Nanobody design review: a HEAT repeat protein from Verrucomicrobiota

The site on this HEAT repeat domain-containing protein from Verrucomicrobiota is a mostly helical surface where acidic side chains lie among hydrophobic ones. Covering the nonpolar parts can also strip water from the neighbouring carboxylates, a cost that any binder has to avoid or repay.

Target sequence: MRISRQQKLWTAWGGCALLIAMLAIAYFSGHIQFMNPANALRSQAEPDRFDGLIYIANKGTEGRRWQYLVIQTLSNDPSPDIREMAVITLRELGKDAESMKCLRKCLATEKEAIVKEAIKDLLWQWQP

Starting nanobody: EVQLLESGGGLVQAGDSLRLSCAASGRTYKFAVMGWFRQAPGKEREFVAAINIIGDSTYYADSVKGRFTISRDNAKNTVYLQMNSLKPEDTAIYYCAASYLYKPDRVNPESFYQYWGQGTQVTVSS

Backbone model:
């Protein structure tokens, strides 16, 4: 009986420890997923999309792996605030031919002054 | 459209104090970092101070440490620069700057900041 009670306590503690570890893994996996800029940029919530762009921008040149998403956002996002942040993010990724191509194309069709000025400023900065 | 509006500049004498304010408007999201730069006649613009949005991390140029204090009021989207023990060499146009980026080791370069005010003149006479 004492060994059985001791085994039950160890089993309960082991179960609790495993559950806590699994919850921690799920929490960190959720945090890793939440910090995944692809998921953030697909969100219907504008603040999430903004945070995704900020995450990418803070990576600097390492954020170039998400350049295609930033370009898509600049081209398609309904929010001029998000499109402006996409331009800022492209600047932090560094001068690049694909980014310059997108900036010139988007400038031609962009209607919001705040976004147009951001595009013009970056294209000017990236001149030889 | 984001606008940064500086105020509080003026003409003072050496040893005096001034408080500069920078109010941000036209944005629904708060900046991560706000800061101050200054440009004296004939010189390049230089970093003065910066603060992050939580108000716990502040950064100062060596030339102003102990004399200048940066602070914030996040409810008003405003930062302040308290300038004490002013010297003639503090004479400059002071510019407010703002960034959505949070890179604590890189707040000194002008390239870190995406938005700039038009500047306010501070003149310190002997």
């Amino acid at each position: 009986m004492r060994i059985s009670r001791q085994q039950k306590l160890w089993t309960a503690w082991g179960g609790c420890a495993l559950l806590i570890a699994m919850l921690a893994i799920a929490y960190f996996s959720g945090h890793i997923q939440f910090m995944n800029p692809a998921n953030a940029l697909r969100s219907q919530a504008e603040p999430d999309r903004f945070d995704g762009l900020i995450y990418i921008a803070n990576k600097g040149t390492e954020g170039r792996r998400w350049q295609y998403l930033v370009i898509q956002t600049l081209s398609n996002d309904p929010s001029p605030d998000i499109r402006e942040m996409a331009v800022i993010t492209l600047r932090e990724l560094g001068k690049d031919a694909e980014s310059m191509k997108c900036l010139r194309k988007c400038l031609a069709t962009e209607k919001e002054a705040i976004v147009k000025e951001a595009i013009k400023d970056l294209l000017w900065q990236w001149q030889p | 459209e984001v606008q940064l509006l500086e105020s509080g500049g003026g003409l003072v004498q050496a040893g005096d104090s001034l408080r500069l304010s920078c109010a941000a408007s036209g944005r629904t999201y708060k900046f991560a970092v706000m800061g101050w730069f200054r440009q004296a006649p004939g010189k390049e613009r230089e970093f003065v101070a910066a603060i992050n949005i939580i108000g716990d991390s502040t950064y100062y140029a060596d030339s102003v440490k102990g004399r200048f204090t940066i602070s914030r009021d996040n409810a008003k989207n405003t930062v302040y620069l308290q300038m004490n023990s002013l010297k003639p060499e503090d004479t400059a146009i002071y510019y407010c700057a703002a960034s959505y980026l949070y890179k604590p080791d890189r707040v000194n370069p002008e390239s870190f900041y995406q938005y700039w005010g038009q500047g306010t003149q501070v003149t310190v006479s002997s």

Residues are numbered sequentially along each chain, without an antibody numbering scheme. All structures and effects on binding come from computation, and none is measured.

The starting nanobody engages through CDR1, near target E46, F50 and D81, and through CDR3, which reaches from target N58 across I88 to E84. It is the first baseline, and each mutant is made from and compared with the baseline of the moment.

1. L101V and K103R, in CDR3, give a better predicted binder and become the baseline. V101 keeps the leucine's contact with target E92 and also touches A57 and N58. R103, like the lysine, rests on target N58 and forms a salt bridge with E92. Binder R106 now pairs with E92 as well, despite approaching the target's positive R91. The loop may fit more closely, but neither swap can take the credit alone.

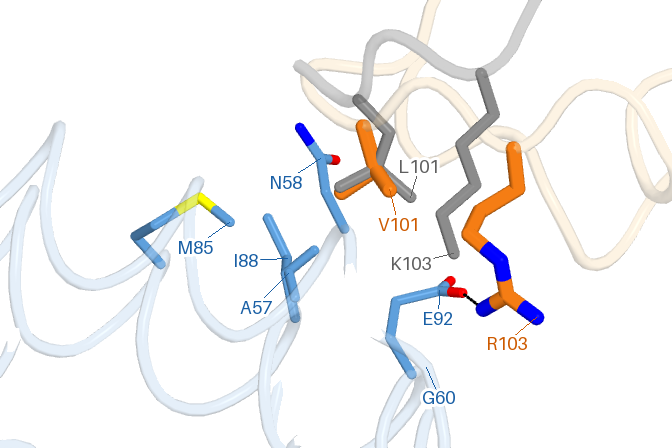
L101V and K103R near target A57, N58 and E92, with old side chains in gray, new ones in orange and target residues in blue. These views use one predicted model apiece and draw its polar contacts as dashes; the text counts only contacts that most of the models share.

2. With I54E in its CDR2, the nanobody is a better predicted binder, and the swap is kept. Neither side chain makes a lasting contact with the target, and binder V101 loses its contact with target N58. The contacts do not explain the gain.

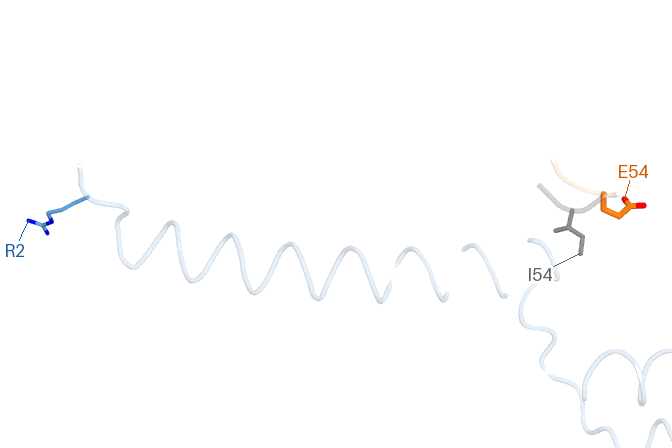
The binder's I54E swap, with target R2.

3. Y29A, in CDR1, makes a far poorer predicted binder and is dropped. The tyrosine hydrogen-bonds to target E46 and lies against E46, P47 and F50, while alanine reaches none of them. Binder R27 gains contacts with target F50 and D81, and binder K30 with target I54. CDR1 appears to rearrange, so the penalty need not come from the missing ring alone.

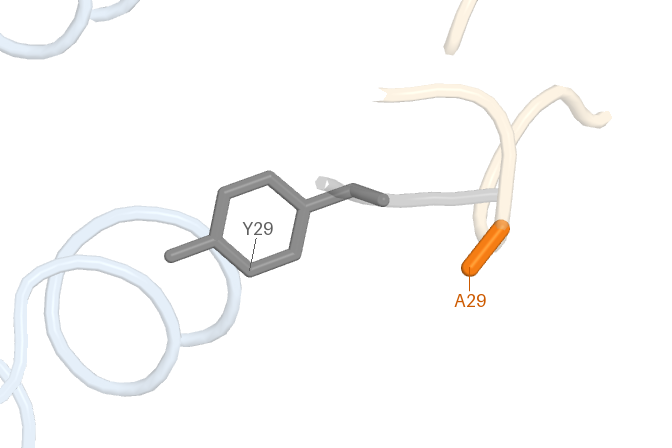
Y29A, with the old binder laid onto the new pose and no target residue near enough to draw.

4. The CDR3 mutant carrying V101A and Q114W is a far poorer predicted binder, and the baseline stands. Beforehand, V101 touches target A57 and E92, and Q114 lies on target I88. The mutant cannot be placed reliably on the target. Lost nonpolar surface at 101 or crowding by the indole at 114 could be responsible.

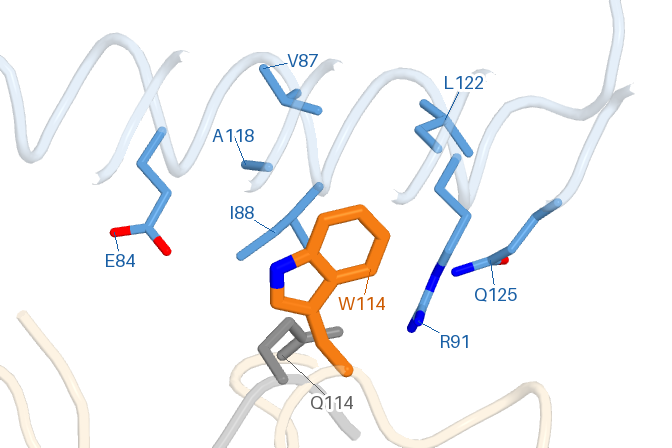
Q114W among target E84, I88, R91 and A118.

5. Y102N with Q114R, both in CDR3, yields a better predicted binder, and both carry forward. N102 preserves a hydrogen bond to target N58 that runs through the binder's backbone. Where glutamine only touches target I88, R114 also lies against A118, forms salt bridges with E84 and D121, and hydrogen-bonds to the backbone of I114. Binder R103 and Y115 gain contact with target G60 and E84, respectively. Arginine's nonpolar stem and charged tip plausibly suit this acid-rimmed patch, though the two swaps are not separated here.

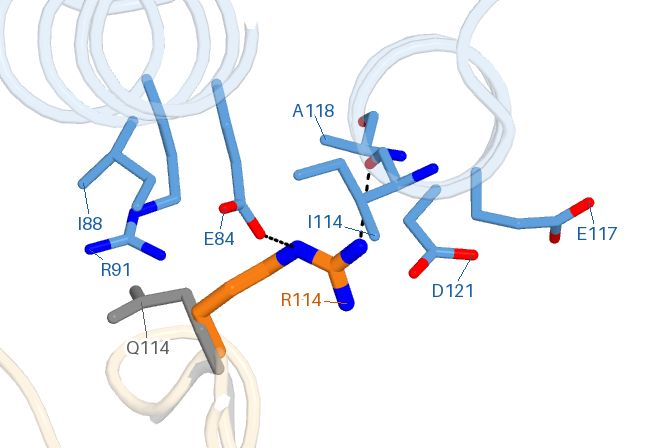
Q114R with target E84, I88, I114, A118 and D121.

6. Together, K30R in CDR1, D56G in CDR2 and P109S in CDR3 make a better predicted binder and a new baseline. None of these positions holds a stable target contact just before or after the swaps. The visible gain is a hydrogen bond from binder R103 to the backbone of target E92. Altered loop flexibility or the removal of a negative charge might help, but the cause is unresolved.

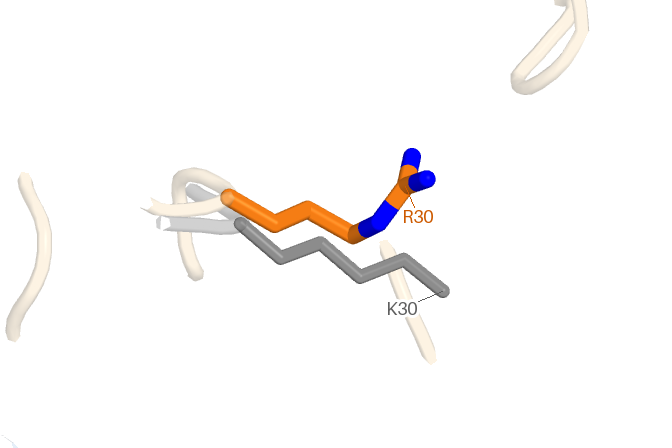
K30R, with no target residue close enough to be shown.

7. F112L, in CDR3, is a poorer predicted binder and is not kept. Leucine retains the backbone hydrogen bond to target R91 but loses the phenylalanine's contact with E92. Binder R103 also loses its contact with target G60 and its hydrogen bond to the E92 backbone. The broad ring may help support this part of the loop.

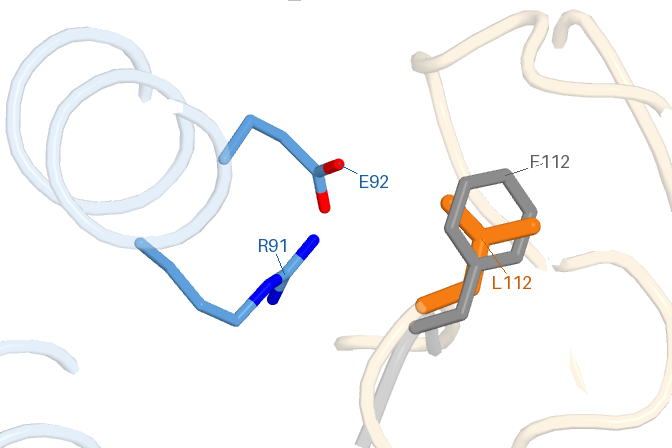
F112L beside target R91 and E92.

8. The single CDR3 swap Y100L produces a far poorer predicted binder, so tyrosine stays. Both residues lie against target F50 and M85. Binder R27 gains a salt bridge to target E84 and binder R106 settles against target E92, while R103 loses its hydrogen bond to that residue's backbone. Hydrophobicity alone seems insufficient, and a flat ring may fit the phenylalanine and methionine better than a branched chain does.

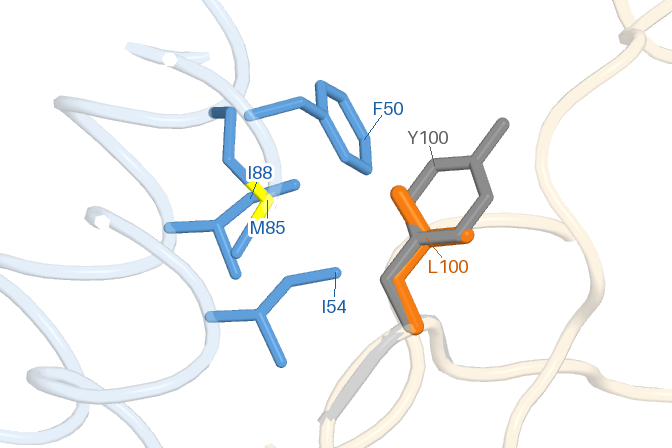
Y100L with target F50, I54, M85 and I88.

9. Placing tryptophans in CDR3, as R106W and S111W, gives a far poorer predicted binder, and both are discarded. W106 leaves the interface, which removes the like-charge approach to target R91 but also the salt bridge to E92. W111 keeps the serine's backbone hydrogen bond to R91. Binder R103 and F112 lose contacts around target G60 and E92. Lost charge pairing and added bulk are both plausible causes.

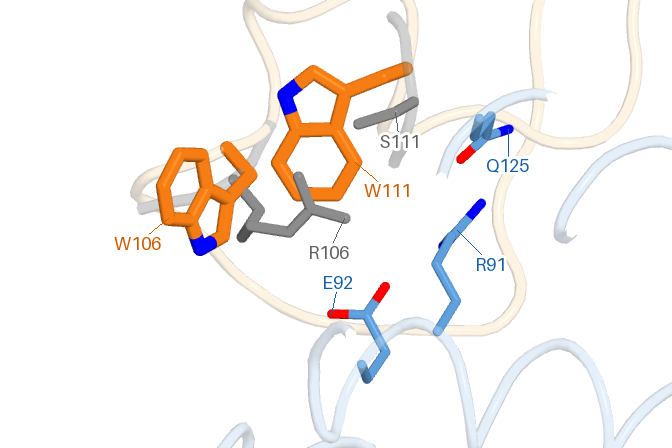
S111W and R106W near target R91, E92 and Q125.

10. S99V and Y113R, in CDR3, make a far poorer predicted binder, leaving the baseline unchanged. S99 only grazes target R91, and Y113 has no persistent target partner. The mutant has no dependable modelled placement, so contacts cannot explain the loss. Either residue might help shape the loop from within.

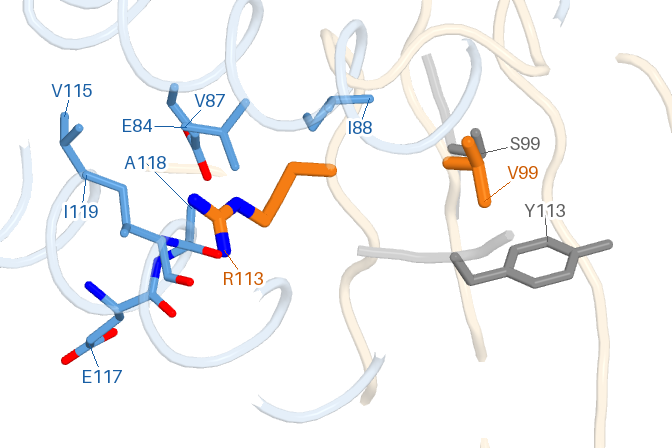
Y113R and S99V, with the mutant laid onto the earlier design's pose near target E84, I88 and A118.

11. Combining Y29H in CDR1 with Y100R and R114N in CDR3 results in a far poorer predicted binder, which is set aside. H29 loses the tyrosine's contacts with target E46 and F50, while R100 still lies on F50 and M85. N114 touches target I88 but gives up A118 and the salt bridge to E84, as might be expected of a short, neutral side chain. Binder R27 gains a pairing with target D81, and binder R103 and F112 lose contacts with target E92. No single swap can be blamed.

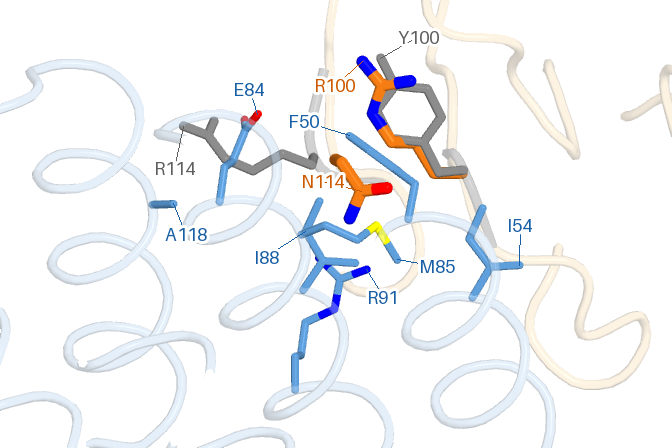
R114N and Y100R with target F50, E84, M85, I88 and A118.

12. The CDR3 mutant with N102L, R103H and Y115K is a far poorer predicted binder and is not carried forward. In the baseline, N102 bonds through its backbone to target N58, R103 spans target N58, G60 and E92, and Y115 hydrogen-bonds to target E84. The mutant's position is too uncertain to read. Histidine, shorter and mostly neutral, is unlikely to reproduce the arginine's salt bridge, though the other swaps may also contribute.

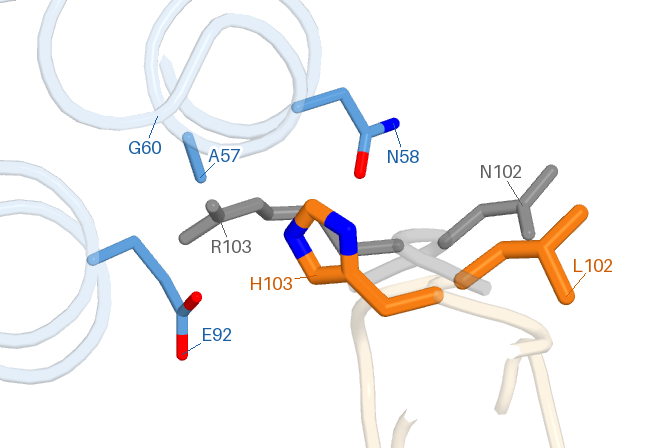
R103H and N102L beside target A57, N58, G60 and E92.

13. Y29M in CDR1, with R103Y and F112Y in CDR3, gives a far poorer predicted binder, and the baseline holds. The swaps remove the hydroxyl that bonds to target E46 and a charge that pairs with target E92, and they add a hydroxyl to the ring lying against E92. No trustworthy complex emerges to show which change matters most.

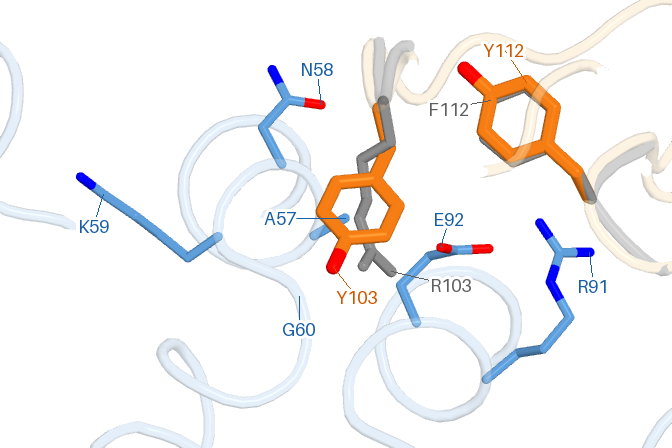
R103Y and F112Y, with the mutant laid onto the earlier design's pose near target N58, G60, R91 and E92.

14. On its own, Y100R is a far poorer predicted binder and is rejected. Arginine still touches target F50 and M85, but binder R103 loses its hydrogen bond to the backbone of target E92. Leucine and arginine thus both reach the tyrosine's partners without replacing it, which suggests that ring shape matters. A charge on this nonpolar patch may carry a further cost.

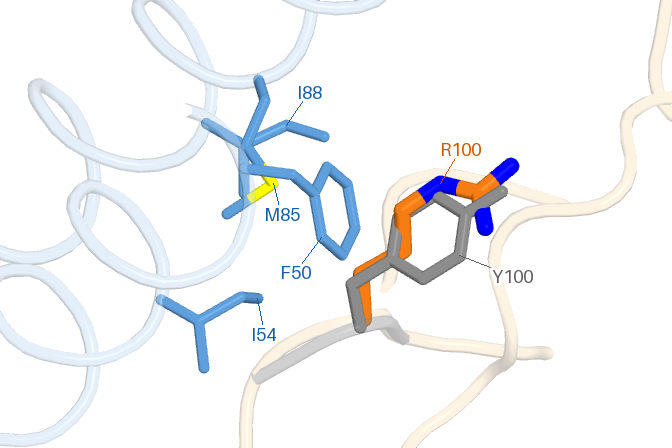
Y100R against target F50, I54, M85 and I88.

15. Y29S, in CDR1, makes a better predicted binder and joins the baseline. Serine gives up the tyrosine's contacts with target E46 and F50, and binder R27 takes over, lying on F50 and forming salt bridges with target E46 and D81. Alanine in mutant 3 also vacates this spot, but without the pairing of R27 with E46. That pairing may explain the opposite outcomes, although the baselines differ too, so serine itself may not be the reason.

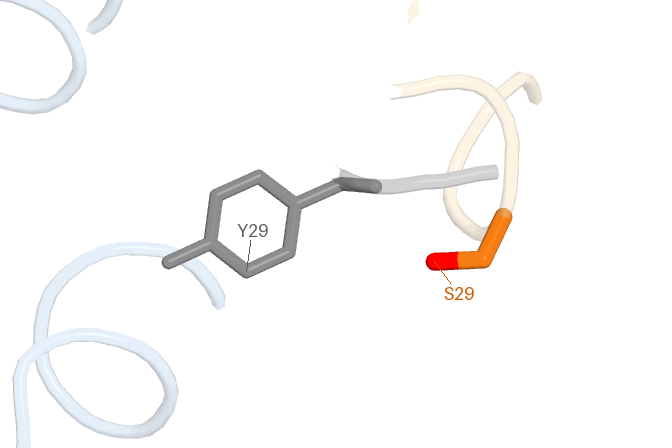
Y29S, with the old binder laid onto the new pose and no target residue within drawing range.

16. R103P and R114H, in CDR3, leave a far poorer predicted binder, and neither is retained. Proline loses the arginine's contacts with target N58, G60 and E92, and it also constrains the backbone. H114 stays on target I88 and hydrogen-bonds to E92, but no longer pairs with E84 or D121. Binder F112 lets go of target R91 and E92. Scattered new contacts, such as binder Y100 with target I88, apparently cannot make up for the lost salt bridges.

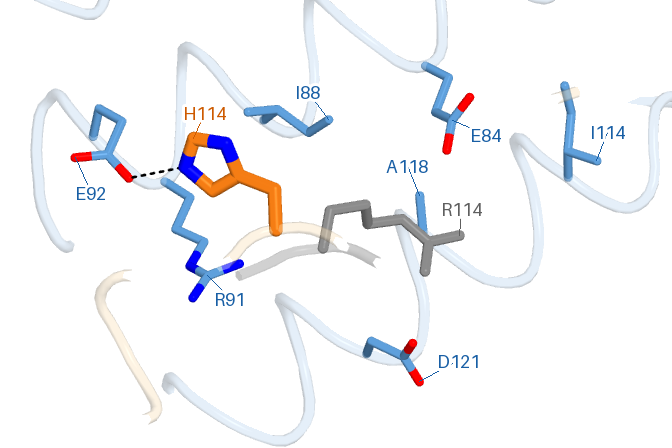
R114H among target E84, I88, E92 and D121.

17. With R103Y and S111P in CDR3, the mutant is a far poorer predicted binder and is dropped. Y103 still touches target N58 and hydrogen-bonds to the backbones of A57 and G60, but the salt bridge to E92 is gone. P111 keeps the backbone bond to target R91, while binder F112 loses its hold on R91 and E92. The missing charge, a loop distorted by proline, or both could account for this.

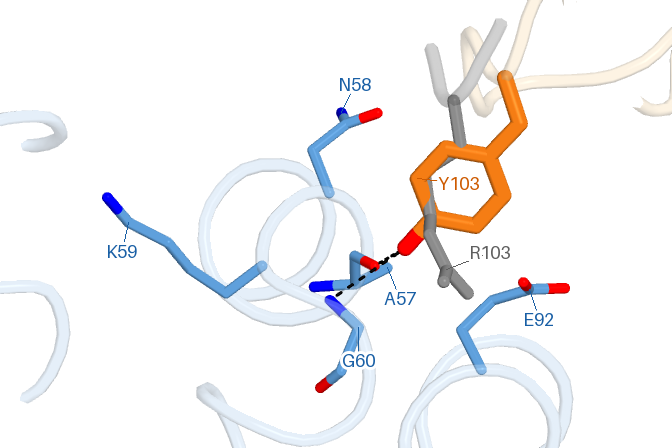
R103Y with target A57, N58, G60 and E92.

18. R114M, alone in CDR3, gives a far poorer predicted binder, so arginine remains. Methionine preserves the contact with target I88 but loses A118, the salt bridges to E84 and D121, and the hydrogen bond to the I114 backbone. Binder Y115, R27 and F112 also lose interactions with target E84, E46 and E92, respectively. Since methionine mimics arginine's stem, the result points to the charged tip as the important part.

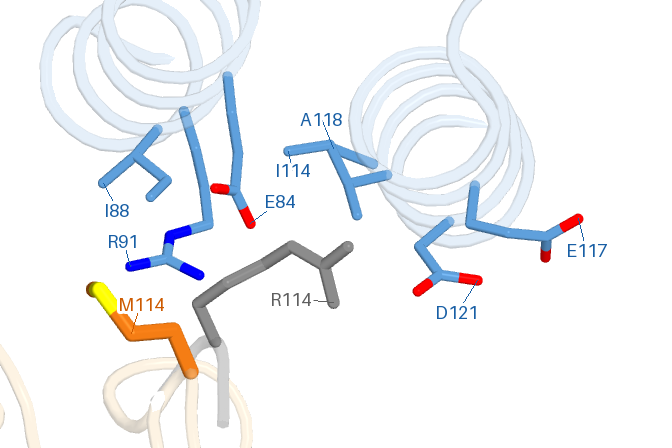
R114M with target E84, I88, I114, A118 and D121.

The best design overall is mutant 15, a far better predicted binder than the starting nanobody, with a confidently modelled interface. It carries Y29S, K30R, I54E, D56G, L101V, Y102N, K103R, P109S and Q114R.

Final sequence: EVQLLESGGGLVQAGDSLRLSCAASGRTSRFAVMGWFRQAPGKEREFVAAINIEGGSTYYADSVKGRFTISRDNAKNTVYLQMNSLKPEDTAIYYCAASYVNRPDRVNSESFYRYWGQGTQVTVSS

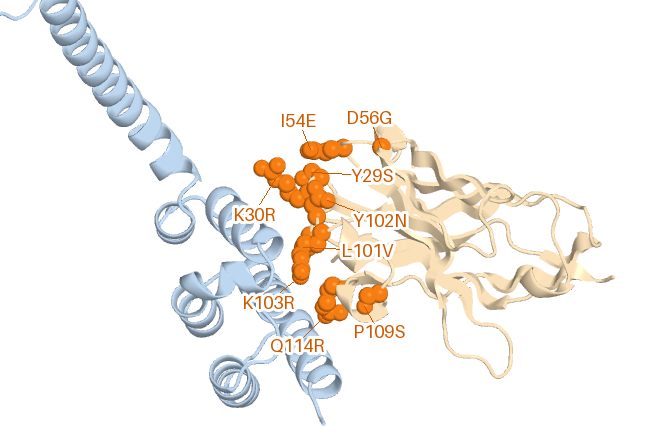
The whole final complex, with the target in pale blue, the binder in pale orange and the side chains that differ from the start as orange spheres.

The predictions favor an aromatic residue on the target's hydrophobic patch, with arginines reaching the acids around it. The clearest evidence is for binder Y100, on target F50, I54 and M85, and binder R114, which crosses target I88 and A118 to pair with E84 and D121. Beside it, binder Y115 adds a hydrogen bond to E84.

Around target E92, the favored arrangement has positive side chains at binder 103 and 106, valine at 101 and phenylalanine at 112, though only 112 is tested alone. Binder 102, 111 and 112 hydrogen-bond through their backbones, so loop shape probably matters there. In CDR1, the favored design has serine at 29, with R27 pairing with target E46 and D81. Binder R30, without a partner when first introduced, lies on target F50 and I54 in the final complex and pairs with D51.

The predictions argue against leucine or arginine at binder 100, a neutral replacement for R114, and leucine at 112. Small residues at 29 should not be assumed interchangeable. Removing the charge at 103 or 106, or adding tryptophan or proline at the CDR3 positions tried, is also disfavored, but that evidence comes only from combined swaps.